The starting design is a 118-residue nanobody that sits against a mostly helical face of its target, a helix-turn-helix transcriptional regulator from Bifidobacterium.

Target sequence: MTGRLLTPDEAAGMLGITPKTLANKRSTGGGPKYIKLGPPPADGHRDNRPVRYTPQALADWMESMGRTRPLWRE

Starting nanobody: QLQLVESGGGLVQAGGSLRLSCTASGSIFNMGWFRQGPGKEREFVASIRSSDGITYYADSVKGRFTISRDNAKNTLYLQMNSLKSEDTAVYYCAAIGGSGGGPISFHWGKGTRVTVSS

The predicted pose of the binder on its target:
Amino acid sequence: MTGRLLTPDEAAGMLGITPKTLANKRSTGGGPKYIKLGPPPADGHRDNRPVRYTPQALADWMESMGRTRPLWRE
Amino acid sequence: QLQLVESGGGLVQAGGSLRLSCTASGSIFNMGWFRQGPGKEREFVASIRSSDGITYYADSVKGRFTISRDNAKNTLYLQMNSLKSEDTAVYYCAAIGGSGGGPISFHWGKGTRVTVSS
Repeated sequence: MTGRLLTPDEAAGMLGITPKTLANKRSTGGGPKYIKLGPPPADGHRDNRPVRYTPQALADWMESMGRTRPLWRE
Repeated sequence: QLQLVESGGGLVQAGGSLRLSCTASGSIFNMGWFRQGPGKEREFVASIRSSDGITYYADSVKGRFTISRDNAKNTLYLQMNSLKSEDTAVYYCAAIGGSGGGPISFHWGKGTRVTVSS
């Protein structure tokens, strides 16, 4: 169980955001680091590789947001 | 060290209720429940955000399960009502947090087994 990759739905649920919000962050940046499974597509082809998140990527993102937001307390 | 201690699993008849608990040590940002049924992939069940208490539920459990937290005890609860055979699974507590001023990380509990009989 521990160390297994998270699907976007799992990641979104644990972070308390919608899967759509998480997907928007993949497109615009500023979200958790993610992984595309499998080899990159050939030039000119769509990238349909499944997205996954490591548990640590979620934690890292939460920490970066917490340390940069003025409203939390440490 | 951030540690998660789960309890409350067991055997229950369909239509029955069960309450799971998970006690955490350390500073917690988010907590949630995941589950894995026999021969199935793990799935998200519910979570609660420490900062504002907002809850999130998988569609499969909405209206039947209620997640809550006692912040003073760092304890997460999952009240499971109207249980179905499909709810049979090992339930895992998960948390994002840390201890003291140290780095935060993602932690899994060892799991507690819930069996729903017909």

All structures and changes in binding described here are computed predictions, with no measurement behind them. Residues are numbered sequentially along each chain, without an antibody numbering scheme.

Binder residues F34, A94, I96 and F106 gather around the target's M14, while I96 and I104 rest on the target helix bearing A59 and M62. The binder's R42 forms a salt bridge with target E10, and its N30, S47, R49 and Y56 hydrogen-bond to the target backbone between G13 and G16. Each candidate is built on the best design so far, called the baseline, and compared with it.

The first candidate, A94L/I96F, comes out behind in the prediction. L94 touches target M14 as alanine did, and F96 adds target P55 and L58 to isoleucine's contacts with M14, A59 and M62. Among the changes elsewhere, binder F106 trades target M14 for Q56, and binder R49 loses its hydrogen bond. The two larger side chains may crowd their neighbours, and neither is kept.

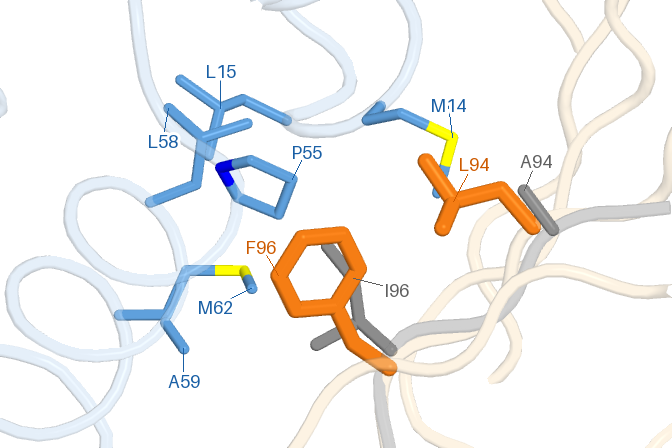
A94L/I96F near target M14, P55, L58 and M62, with old side chains in gray, new ones in orange and target residues in blue. Here and below, any dashes link polar atoms that lie close in one sampled model; some don't hold up in repeat predictions, and the text doesn't count them.

Y56H finishes about level with the baseline. Histidine keeps the hydrogen bond and packing at target G16 but gives up tyrosine's contact with I17, which suggests that this contact contributes little. Y56 stays.

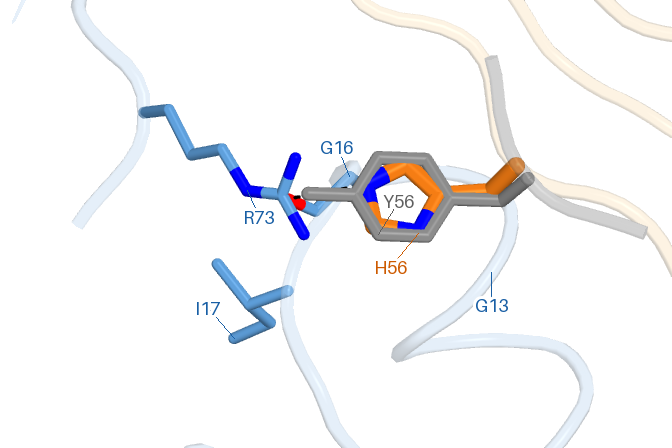
Y56H beside target G13, G16 and I17.

With R49N/I96W, the design falls far behind in the prediction. No reliable bound structure emerges, so the new contacts are unknown. The shorter asparagine might not reach the backbone of target G16, and tryptophan may be too bulky for isoleucine's place among target M14, A59 and M62. Either could be responsible, and both are dropped.

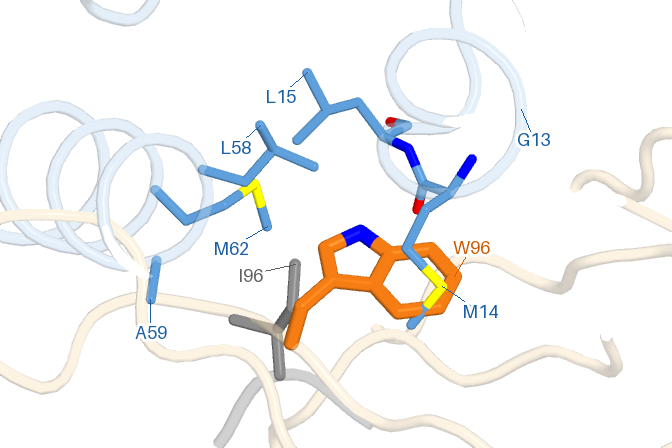
I96W laid onto the earlier design's pose, among target M14, L58, A59 and M62.

G32S/S105A comes out behind and is set aside. In the baseline, binder G32 only grazes target M14, as S105 does target Q56 and A59. One substitution adds a side chain and the other removes a hydroxyl, but the candidate cannot be placed with confidence, so contacts do not explain the loss.

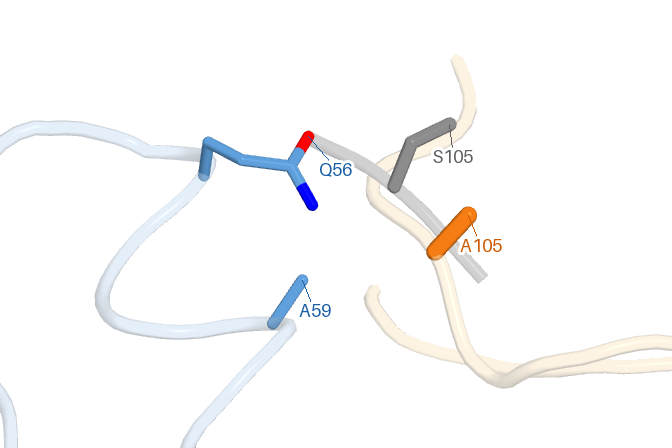
S105A next to target Q56 and A59.

The prediction puts F106R far behind, so F106 stays. Phenylalanine lies against target M14 and P55, whereas the arginine variant has no dependable placement. A likely reason is that this nonpolar patch offers little to repay the cost of taking a charged group out of water.

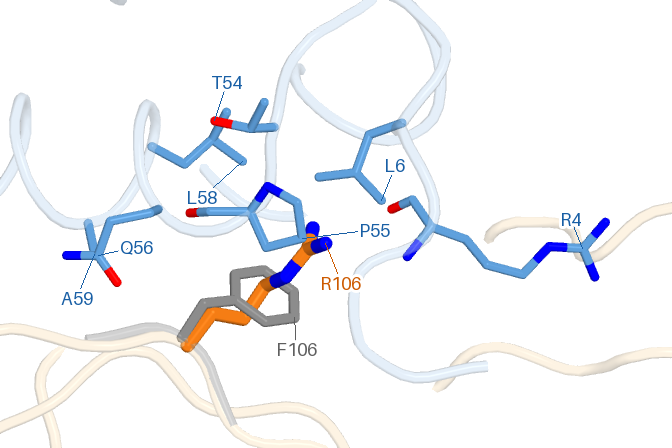
F106R laid onto the earlier design's pose, near target R4, L6 and P55.

R49N/F106L also lands far behind and is dropped. It replaces both the arginine bonded to target G16 and the ring on target M14 and P55, and the resulting binding mode is uncertain. Leucine is nonpolar but may fill the ring's space poorly, although its effect cannot be separated from that of R49N.

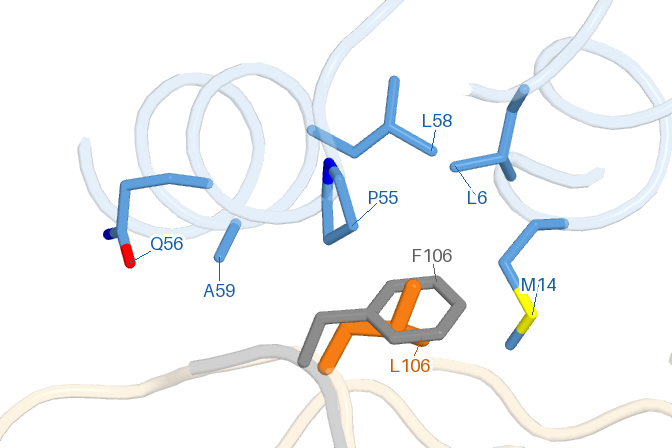
F106L among target L6, M14 and P55.

F106M comes out behind in the prediction. Methionine reaches the same target residues as phenylalanine, M14 and P55, so the difference may lie in the quality of packing: a flexible chain offers less flat surface than a ring and loses more freedom on binding. The starting design remains the baseline.

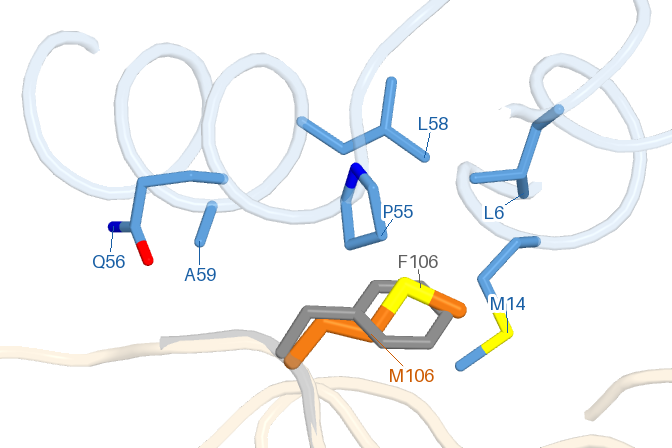
F106M beside target M14, P55 and L58.

N30I/G98R comes out ahead in the prediction. I30 exchanges asparagine's hydrogen bond to the backbone of target M14 for nonpolar contact with M14, L15 and M62. Where glycine had no lasting partner, R98 forms a salt bridge with target E63, and binder F44 now touches target M14 too. Both substitutions look suited to their surroundings, one covering hydrophobic surface and the other meeting an opposite charge, but their separate shares are unknown. The pair is carried forward as the new baseline.

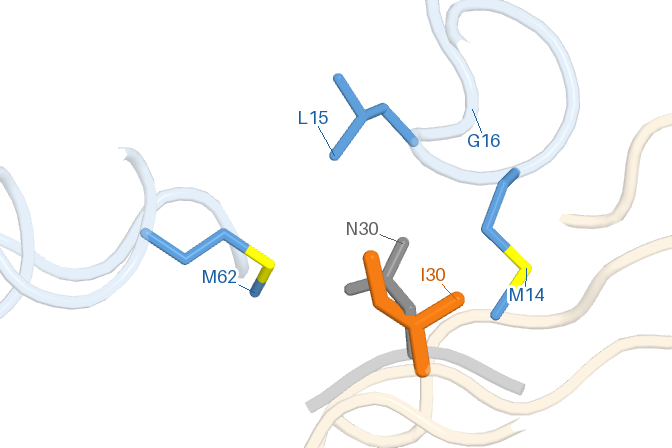
N30I near target M14, L15 and M62.

Against this baseline, S105M/F106I falls far behind and is not kept. Serine only brushed target Q56 and A59, while phenylalanine covered target M14 and P55, and no trustworthy structure shows what their replacements do. A branched isoleucine may be a poor substitute for the ring, though the longer methionine could also interfere.

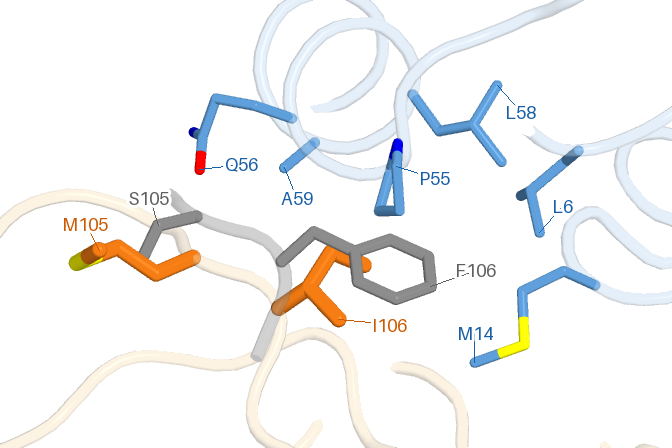
S105M/F106I with target M14, P55, Q56 and A59.

The prediction places I96F/R98L behind. F96 adds target L58 to the contacts at its position, but uncharged L98 loses the salt bridge to target E63 and finds no steady replacement. Also gone are binder F29's contact with target M62, binder I104's backbone hydrogen bond to target Q56, and a salt bridge that the baseline makes from binder E41 to target R4. The missing charge, the added bulk or both may be at fault, and the baseline stands.

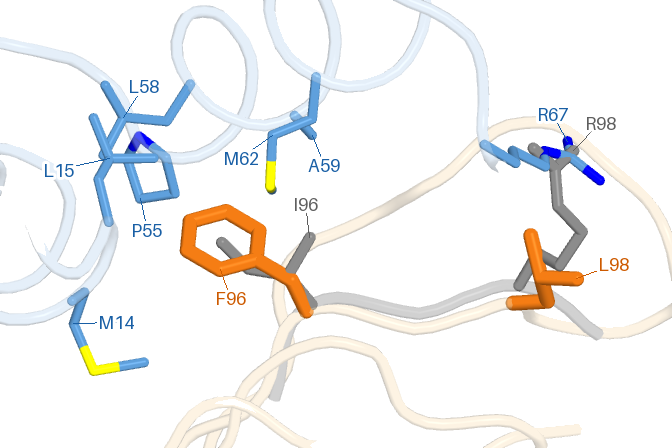
I96F/R98L near target M14, L58, M62 and R67.

A95P/I104R comes out far behind and is discarded. A95 had only a glancing contact with target M14, but I104 lay along target A59, M62 and E63, with its backbone bonded to Q56 and E63. The candidate's position on the target is unresolved. Proline could distort the strand leading into this binder loop, and arginine may suit the packing site poorly despite the nearby acid.

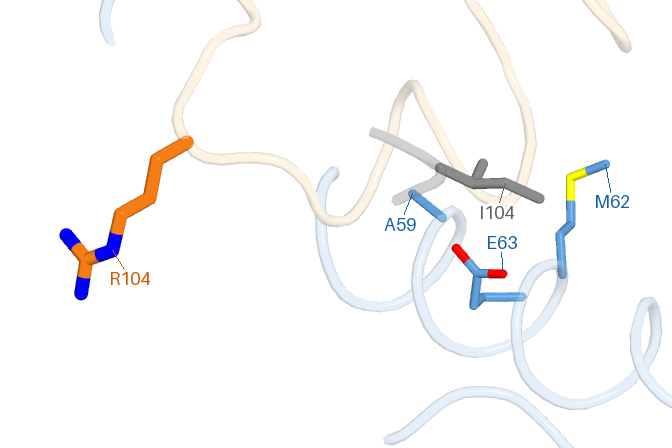
I104R laid onto the earlier design's pose, beside target A59, M62 and E63.

F106M, now made in the N30I/G98R background, again comes out behind. Methionine still touches target M14 and P55, while the salt bridge from binder E41 to target R4 disappears. The same result in two backgrounds strengthens the inference that the ring itself matters, and F106 is retained.

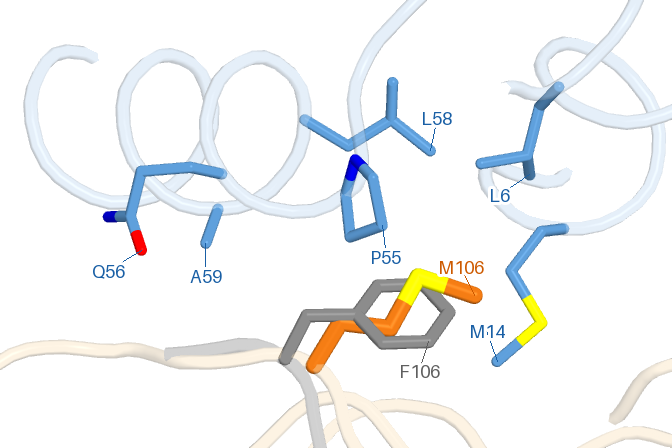
F106M among target L6, M14 and P55.

I104L moves ahead in the prediction. Leucine keeps the backbone hydrogen bonds to target Q56 and E63 and the packing against A59, M62 and E63. Nearby, binder I96 trades target M14 for L58, and binder E41 loses its salt bridge, so that bridge appears dispensable. The contacts do not readily explain the gain, though moving the side chain's branch one carbon outward may ease its fit against the helix. L104 joins the baseline.

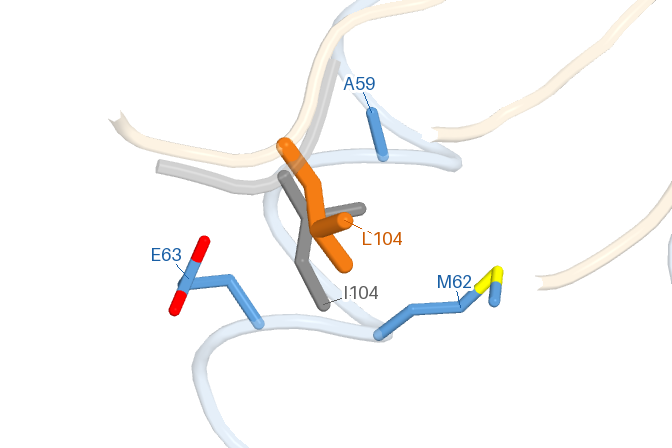
I104L against target A59, M62 and E63.

I54S leaves the prediction essentially unchanged. Neither isoleucine nor serine holds a steady contact with the target, which probably explains why a marked change in size and polarity matters so little. The baseline keeps I54.

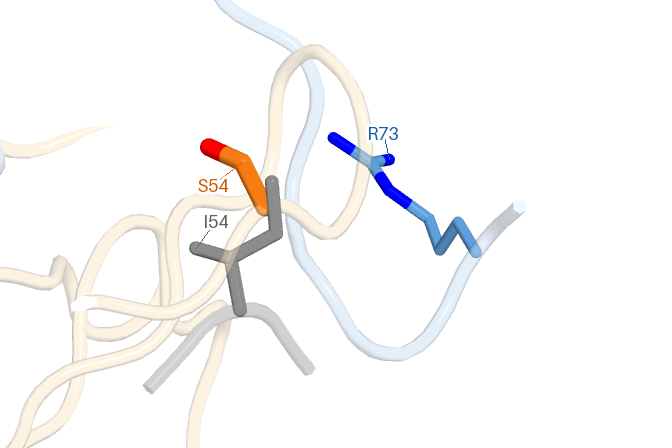
I54S with target R73.

Y56F roughly ties with the baseline. Here tyrosine rests on target G13 and G16, while phenylalanine touches only G16, and binder R42 comes close to the like charge of target R4. The hydroxyl seems to add little in this background, but with no gain from removing it, Y56 stays.

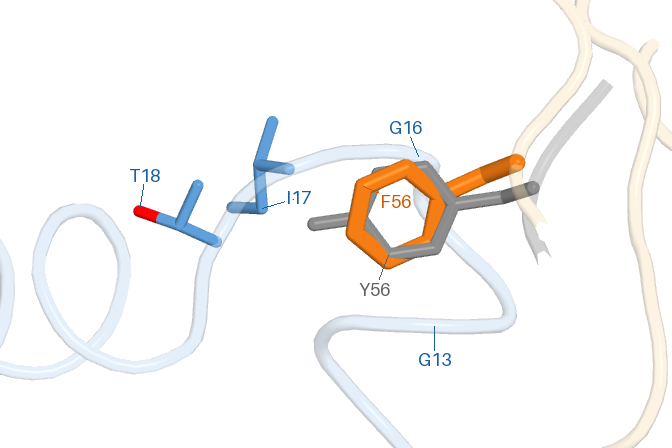
Y56F beside target G13, G16 and I17.

S50W comes out ahead in the prediction and is carried forward. Neither serine nor tryptophan makes a lasting contact with the target, although binder I96 regains its contact with target M14. The large ring might act indirectly by shaping the binder's own loops, but direct contacts do not account for the result.

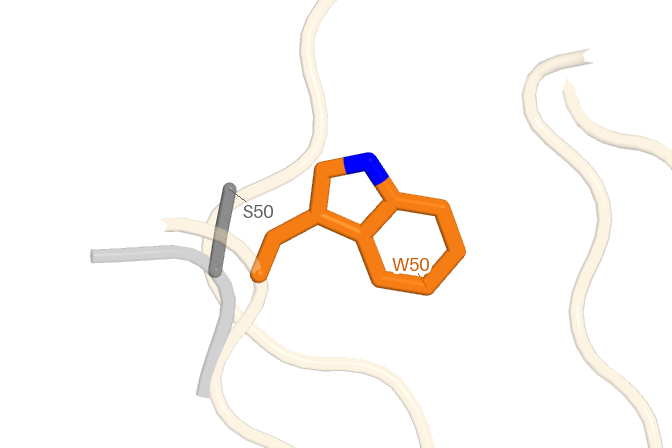
S50W, with no target residue close enough to be drawn.

The best design overall is N30I/S50W/G98R/I104L, which comes out far ahead of the start in the prediction and has a confidently modelled interface.

Final nanobody: QLQLVESGGGLVQAGGSLRLSCTASGSIFIMGWFRQGPGKEREFVASIRWSDGITYYADSVKGRFTISRDNAKNTLYLQMNSLKSEDTAVYYCAAIGRSGGGPLSFHWGKGTRVTVSS

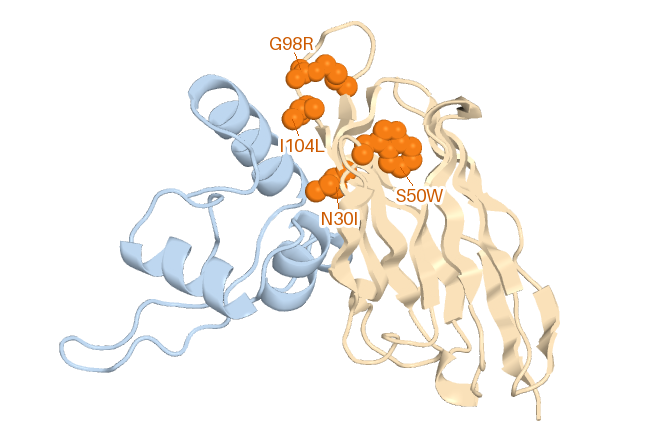
The whole final complex, with the target in pale blue, the binder in pale orange and the side chains that differ from the start as orange spheres.

For this target, the predictions favor a closely fitted nonpolar surface over M14, L15, P55, L58, A59 and M62. On the binder, that means phenylalanine at 106 and medium-sized aliphatic side chains at 30, 96 and 104, with leucine preferred to isoleucine at 104 and support from F34, F44 and A94. Polar contacts border this patch: binder R42 and R98 pair with target E10 and E63, binder S47 bonds to the backbone of target G13, and the backbone of binder L104 bonds to target Q56 and E63. I30 and R98 are supported as a pair, and tryptophan at 50 is favored for reasons that remain unclear. Binder position 54 tolerates serine, and 56 accepts other aromatic rings.

The predictions argue most clearly against replacing the binder's F106, especially with arginine. They also disfavor candidates with aromatic bulk at 96, asparagine at 49, leucine at 98, proline at 95 or arginine at 104, although each of these appears only alongside a second substitution.